Researcher: The target is ureidoglycolate hydrolase from Bacillota: MEPTALKKRIIQNINSDNFGKYGTVIEFTPGYREDFEIRVRQNDGGWRLAVFRVPNRTAQLMENHPNTKESFEPLQGTVLLIVAENSYPGQFEAFLLDKPVCLHEGVWHQVLALSVEAQVKIVENLEVRTEFHYFERDIEPIII

The starting antibody Fv, with heavy (HC) and light (LC) chains each numbered sequentially, is: VH: QVQLVQSGAELKKPGSSVKVSCKASGYGGQISAANWVKQAPGQGLEWIGRIVEHDGVTHYNQDFKDKATLTVDKSTNTAYMELSSLRSEDTAVYYCARAADYAIGDWGQGTLVTVSS VL: DIQMTQSPSTLSASVGDRVTITCKASENNRIYQSWYQQKPGKAPKLLIYGTRRLFTGVPSRFSGSGSGTDFTLTISSLQPDDFATYYCGQQHARPFTFGQGTKVEVK

The predicted pose of the binder on its target:
Amino acid sequence: MEPTALKKRIIQNINSDNFGKYGTVIEFTPGYREDFEIRVRQNDGGWRLAVFRVPNRTAQLMENHPNTKESFEPLQGTVLLIVAENSYPGQFEAFLLDKPVCLHEGVWHQVLALSVEAQVKIVENLEVRTEFHYFERDIEPIII
Amino acid sequence: QVQLVQSGAELKKPGSSVKVSCKASGYGGQISAANWVKQAPGQGLEWIGRIVEHDGVTHYNQDFKDKATLTVDKSTNTAYMELSSLRSEDTAVYYCARAADYAIGDWGQGTLVTVSS
Amino acid sequence: DIQMTQSPSTLSASVGDRVTITCKASENNRIYQSWYQQKPGKAPKLLIYGTRRLFTGVPSRFSGSGSGTDFTLTISSLQPDDFATYYCGQQHARPFTFGQGTKVEVK
Repeated sequence: MEPTALKKRIIQNINSDNFGKYGTVIEFTPGYREDFEIRVRQNDGGWRLAVFRVPNRTAQLMENHPNTKESFEPLQGTVLLIVAENSYPGQFEAFLLDKPVCLHEGVWHQVLALSVEAQVKIVENLEVRTEFHYFERDIEPIII
Repeated sequence: QVQLVQSGAELKKPGSSVKVSCKASGYGGQISAANWVKQAPGQGLEWIGRIVEHDGVTHYNQDFKDKATLTVDKSTNTAYMELSSLRSEDTAVYYCARAADYAIGDWGQGTLVTVSS
Repeated sequence: DIQMTQSPSTLSASVGDRVTITCKASENNRIYQSWYQQKPGKAPKLLIYGTRRLFTGVPSRFSGSGSGTDFTLTISSLQPDDFATYYCGQQHARPFTFGQGTKVEVK
């Protein structure tokens, strides 16, 4: 058995089938016929809405927030989203952030810019607790 | 505002050891990951290592691998650094600092460790 | 280890001046560069990380720029509170390292 020095992950497009364990895809449920569908709800607490210029082209670490969900909405450019289940930070998956998503509490995540400029909108609790996972070697996207 | 409070100054004899504590408190005061930094009198900053609270993983500057031992206690939100086999060149102010992503974020007030014969 | 070399070592300035400190890395740090301020008898304070991102509570007169091996800290209009020693640092590769410091003092 490896570890191989180089483990590649395929960059996926986001859909409900492949993303559900990491978060809610912010789009209508298939077949939902009304004009308004609540996809994520929070019953208490303050929240904040922010814009983030994504500076990273490589991932040195992932974060998780045990006390808040965190949405990511693509605003400008092309963004790669790296996510992993809380118990398995080394088994991360990579997604093109082509739809808004809202991550579950505790999901490991990082965003990278694939374009010269990249921006995302973020919604999360006002108070954010953060845990870190540092990669042994930086994760970087490659185009063949 | 996160506050990092370190244990008080220590006067030690050569050959002994010392354990410095660093407790996070205040609004949003989880350590998450702690860096330790040495500043000898009149000198610059030297990174000792980092300990990650979530999984206890520790990364050491090789120069300190046999000198410093980093631990963390999640239940008390306190990071520790133990320096062993103290020598006069270990005399310095030692800082703990909470990580800010990959950077060294909020700093404690420092702990002066003096090693004299 | 990555060496960080600051310039100048000492800088004399007056309140209101635009102050520029440079930091050169021996290897490409991408964006993983930071700036710290330290006053005598006090702990360092993080000013800027990720090359240009201001840390919480840092006044907007501080700015960072650069990439790769060349990094700059700028204070657009020096205030009395800004006389201090400034360190650059890198968190691209372990061990994390710092520049030797730049003392900004009253002209």

Modeller: Every structure and every change in binding here comes from computation, not measurement.

Researcher: The first design is HC Y27F+Y102M. HC Y27 hydrogen-bonds to and lies against target E127, and HC Y102 rests on target L61. Can it out-bind the starting sequence?

Modeller: Yes, it is predicted to, and it becomes the parent sequence. HC F27 still lies against E127, without the hydrogen bond. HC M102 reaches target P55 and N56, while neighbouring HC D101 takes over L61 and hydrogen-bonds to N56. Flexible methionine may fit here more easily than a rigid ring, though either mutation could be responsible.

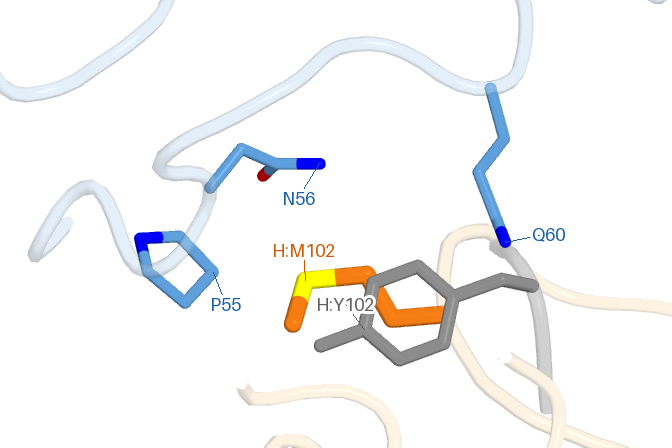
HC Y102M near target P55, N56 and Q60, with the old side chain gray, the new one orange and target residues blue. In every panel, a dashed line is a polar contact in that particular model; only those that persist from model to model count as bonds in the text.

Researcher: HC R50 sits against target Y134, and HC M102 against target P55 and N56. What does HC R50K+M102Q do to binding?

Modeller: Decline, and a steep one in the prediction. No reliable pose emerges, so new contacts can't be read. Lysine keeps the charge but lacks arginine's flat end, which may suit an aromatic neighbour, and glutamine is more polar than methionine.

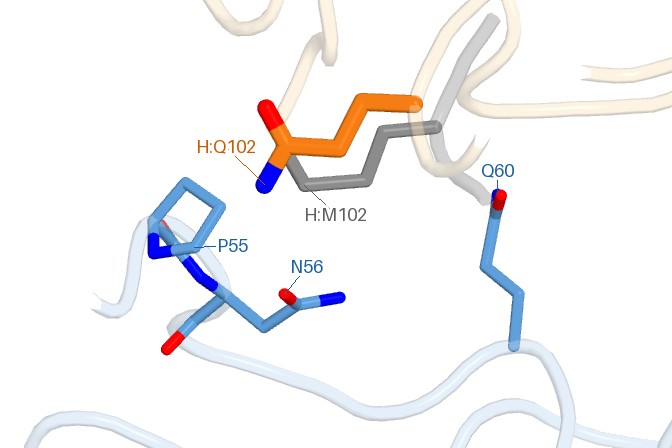
HC M102Q beside target P55, N56 and Q60.

Researcher: HC Q30 touches target R129 and T130, bonding to the T130 backbone. HC D101 hydrogen-bonds to target N56 and Q110 and touches L61, but lies near the like-charged E63. Would HC Q30D+D101Y compromise the hold?

Modeller: Yes, the predicted hold is far weaker. HC D30 forms a salt bridge with R129, and HC Y101 meets target F52 and P55 while still bonding to N56. That looks attractive, but their contacts with T130, Q110 and L61 are gone, and may matter more than better charge pairing.

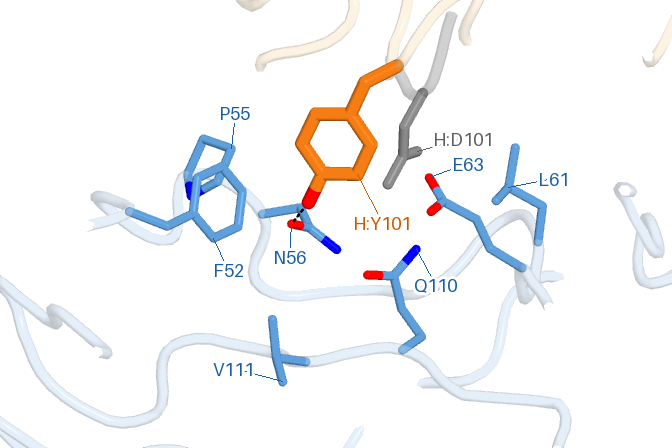
HC D101Y among target F52, P55, N56, L61, E63, Q110 and V111.

Researcher: HC A100 only grazes target F132, and LC R52 sits near another positive charge, target R57. Is HC A100K+LC R52Y a gain-of-binding design?

Modeller: No, it loses binding in the model. HC K100 finds no lasting partner, and LC Y52 just brushes target P55. The pose shifts, and although HC H59 gains a bond to target E136, HC D101 leaves N56 and L61. Easing the repulsion apparently doesn't pay for the rearrangement.

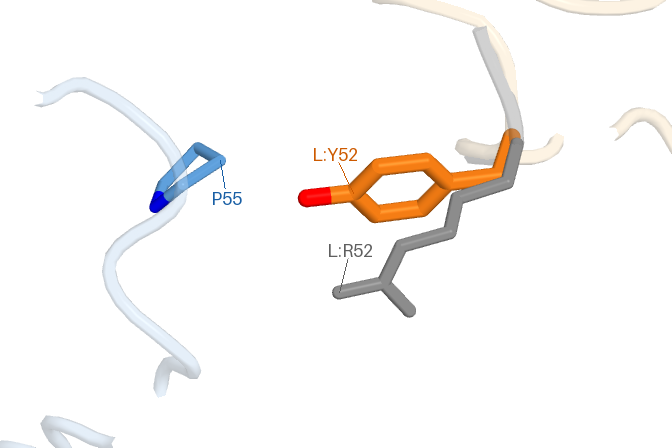
LC R52Y next to target P55.

Researcher: HC S32 hydrogen-bonds to the target's T130 backbone and touches F132, and HC R50 rests on target Y134. Should I expect HC S32E+R50G to boost binding?

Modeller: No, expect a large decline, with no dependable pose. Glycine removes the side chain that met Y134, and glutamate puts a larger, negative group near target E131. Either could plausibly do the damage.

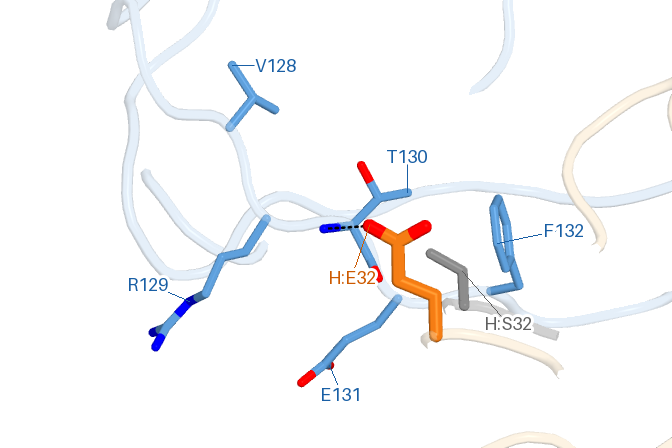
HC S32E alongside target V128, R129, T130, E131 and F132.

Researcher: LC Y32 hydrogen-bonds to both the side chain and backbone of target T58 and leans on Q60. LC R53 touches target P55. How does LC Y32I+R53S affect the bound state?

Modeller: It is predicted to be strongly destabilised, and the model can't settle on a placement. Isoleucine has neither the ring nor the hydroxyl that seem to suit this polar loop, and serine is probably too short to reach P55.

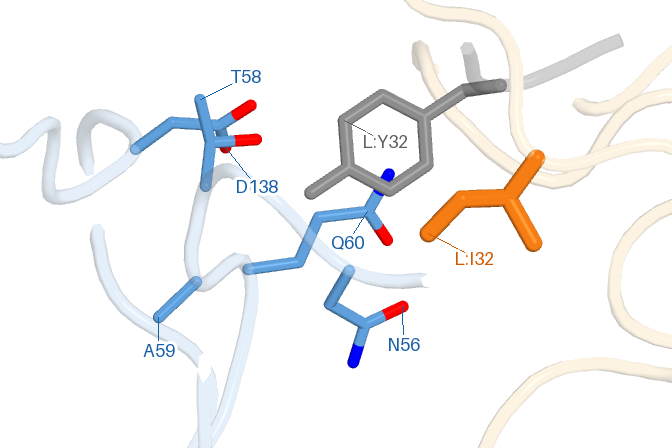
LC Y32I with target N56, T58, A59, Q60 and D138.

Researcher: Can HC S32H+M102Q out-bind the parent sequence? The serine contacts the target's T130 backbone and F132, and the methionine contacts P55 and N56.

Modeller: No, it falls short in the prediction. HC H32 touches T130 and F132 but lacks the backbone hydrogen bond, while HC Q102 moves to target Q60. HC D101 also leaves N56 and L61. Both designs with this glutamine fare worse, hinting at a nonpolar preference, though each carries a second mutation.

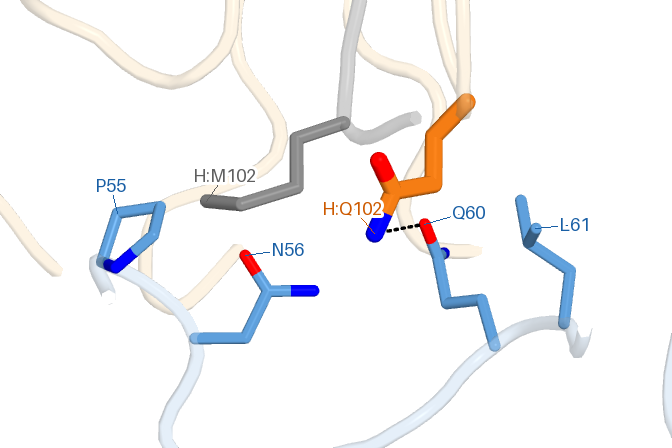
HC M102Q amid target P55, N56, Q60 and L61.

Researcher: LC R30 makes a salt bridge with target E140, and LC Y32 bonds to target T58 and leans on Q60. What is the verdict on LC R30Y+Y32F?

Modeller: Decline, predicted to be large. LC Y30 makes no persistent contact. LC F32 keeps its ring on Q60 but, without a hydroxyl, loses both bonds to T58. The missing bonds or the missing salt bridge could explain it.

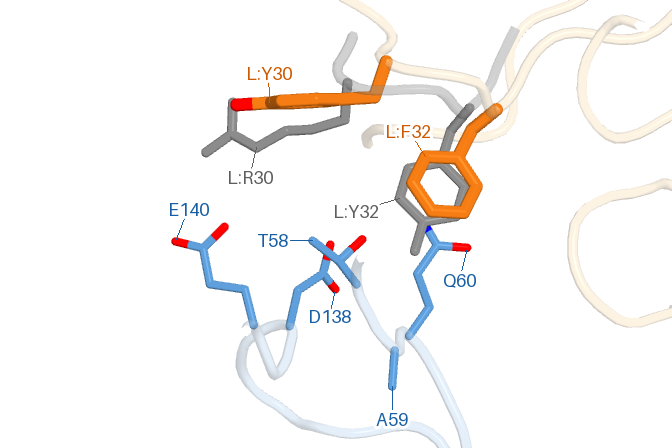
LC Y32F and LC R30Y near target T58, A59, Q60, D138 and E140.

Researcher: HC Q30 contacts target R129 and T130, including the backbone bond, and LC R30 pairs with target E140. Would HC Q30Y+LC R30Y loosen the grip?

Modeller: Unlikely; the predicted grip tightens, and this becomes the parent sequence. HC Y30 lies against R129, a good partner for an aromatic ring, and keeps the T130 backbone bond. LC Y30 again has no steady partner. The pose shifts: HC H54 now touches and hydrogen-bonds to target H133, and HC D101 trades its N56 bond for a backbone bond to target Y134. The credit can't be divided, but the E140 salt bridge looks dispensable, which points to LC Y32F as the likelier problem in the previous design.

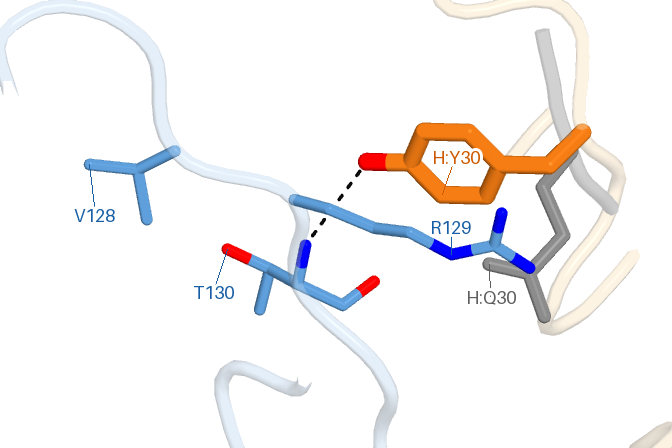
HC Q30Y beside target V128, R129 and T130.

Researcher: HC F27 rests on target E127, and HC Y30 engages target R129 and the T130 backbone. Does HC F27H+Y30S count as a gain of binding?

Modeller: No, it is modelled as a loss. HC H27 keeps touching E127 and adds a hydrogen bond, but HC S30 has no stable contact. Serine is probably too small to stand in for tyrosine, and the new bond doesn't appear to compensate.

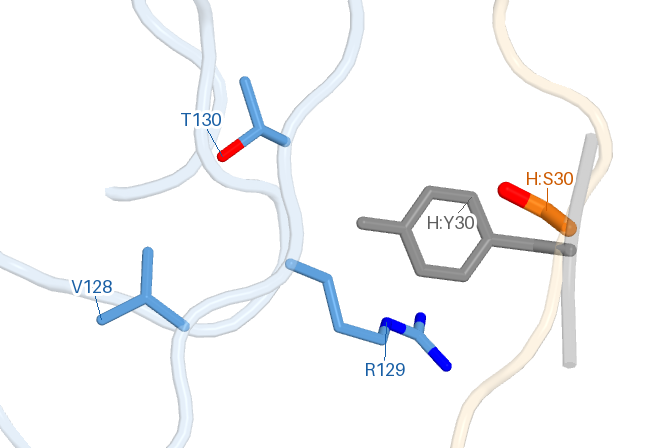
HC Y30S facing target V128, R129 and T130.

Researcher: In the parent sequence, HC H59 hydrogen-bonds to target E136 and HC A99 sits against target F132. Is a boost likely from HC H59Y+A99W?

Modeller: No, expect a sharp drop, and no trustworthy pose. Tryptophan may not fit where alanine's methyl already meets F132, and the longer tyrosine may disrupt the bond to E136.

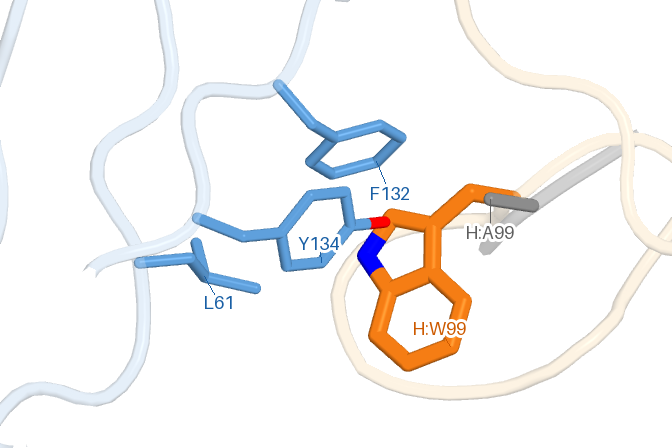
HC A99W with target L61, F132 and Y134.

Researcher: HC Y30 contacts target R129 and the T130 backbone. HC H54 lies against target W108 and H133, bonding to the latter. What happens to the bound state with HC Y30N+H54N?

Modeller: It is greatly destabilised in the prediction. HC N30 keeps both contacts, but HC N54 merely skims target W108, E131 and F132. Across the interface, LC Y32 loses its bond to the T58 backbone and LC H92 its bond to Q60. I suspect the histidine ring matters among these aromatic residues, although the tyrosine ring is lost too.

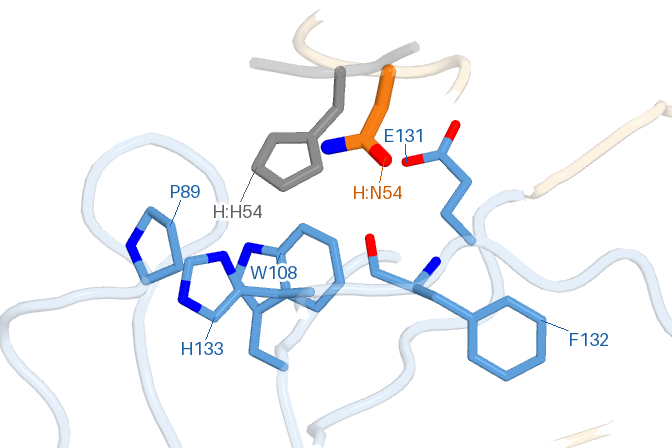
HC H54N among target P89, W108, E131, F132 and H133.

Researcher: HC H59 bonds to target E136, while LC Y32 bonds to target N56 and the T58 backbone and touches Q60. Can HC H59R+LC Y32D beat the parent sequence?

Modeller: No, it is predicted to fall far short, with no credible pose. Arginine could in principle pair with E136, but aspartate probably lacks the reach for tyrosine's bonds and has no ring to lay on Q60.

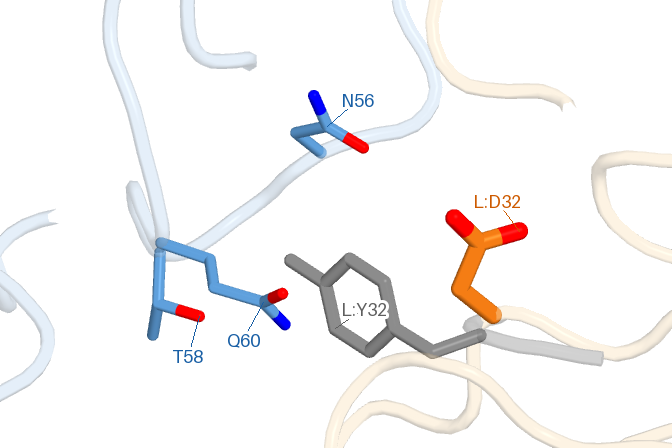
LC Y32D near target N56, T58 and Q60.

Researcher: HC R50 rests on target Y134, and LC H92 bonds through its backbone to target Q60. A verdict on the effect of HC R50F+LC H92S?

Modeller: Decline, computed to be severe. HC F50 still meets Y134 and LC S92 keeps the backbone bond, so the local contacts don't explain it. Elsewhere, HC H54 lets go of target H133 and HC D101 loses its backbone bond to Y134. Arginine may help set the pose in a way phenylalanine can't.

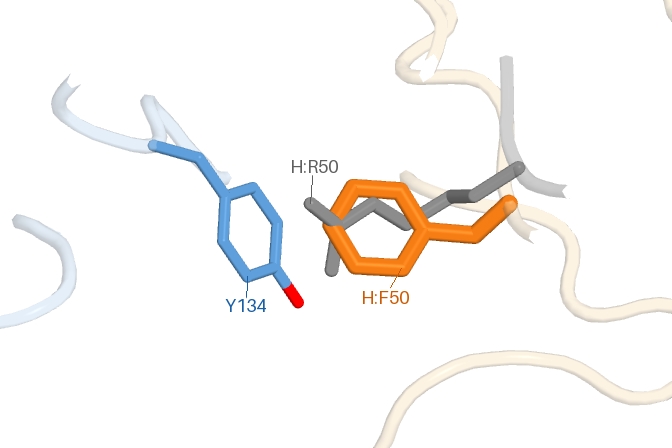
HC R50F next to target Y134.

Researcher: Which design is best overall?

Modeller: The one carrying HC Y27F+Q30Y+Y102M and LC R30Y, which is predicted to bind better than the start and has a confidently modelled interface: VH: QVQLVQSGAELKKPGSSVKVSCKASGFGGYISAANWVKQAPGQGLEWIGRIVEHDGVTHYNQDFKDKATLTVDKSTNTAYMELSSLRSEDTAVYYCARAADMAIGDWGQGTLVTVSS VL: DIQMTQSPSTLSASVGDRVTITCKASENNYIYQSWYQQKPGKAPKLLIYGTRRLFTGVPSRFSGSGSGTDFTLTISSLQPDDFATYYCGQQHARPFTFGQGTKVEVK

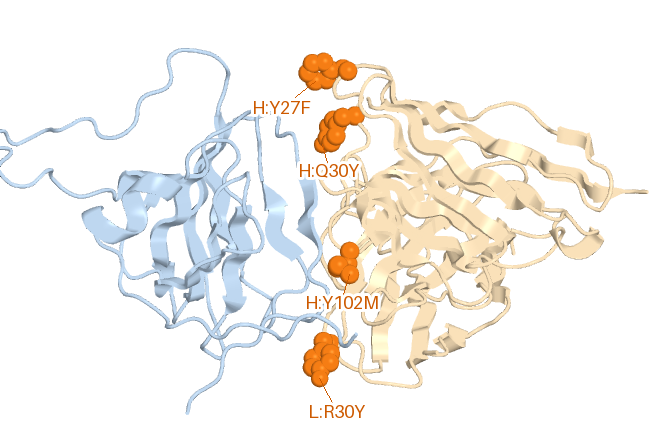
The whole final complex, with the target pale blue, the binder pale orange and side chains that differ from the start as orange spheres.

Researcher: What does this target want from a binder?

Modeller: The predictions favor covering two stretches, though mutations always come in pairs, so individual preferences are inferences.

Along target E127 to E136, they favor aromatic rings at HC F27 and Y30, against E127 and R129, and histidine at HC H54, against W108 and H133. Small HC A99 meets F132, HC R50 and V52 meet Y134, and HC H59 and LC R94 provide a hydrogen bond and a salt bridge to E136.

Along target P55 to L61, they favor LC Y32, with both ring and hydroxyl, for N56, T58 and Q60, and nonpolar LC I31 for P55 and N56. HC D101 and flexible, nonpolar HC M102 link the stretches by touching both L61 and Y134.

Avoid replacing HC R50 or LC Y32, since every design that does so has far weaker predicted binding. Be wary of bulk at HC S32, A99 and A100, glutamine at HC M102, and small polar substitutes for HC Y30 or H54. Designs that add a salt bridge or remove a repulsion here can still fare worse, so the predictions favor close fit and preserved hydrogen bonds over charge matching alone.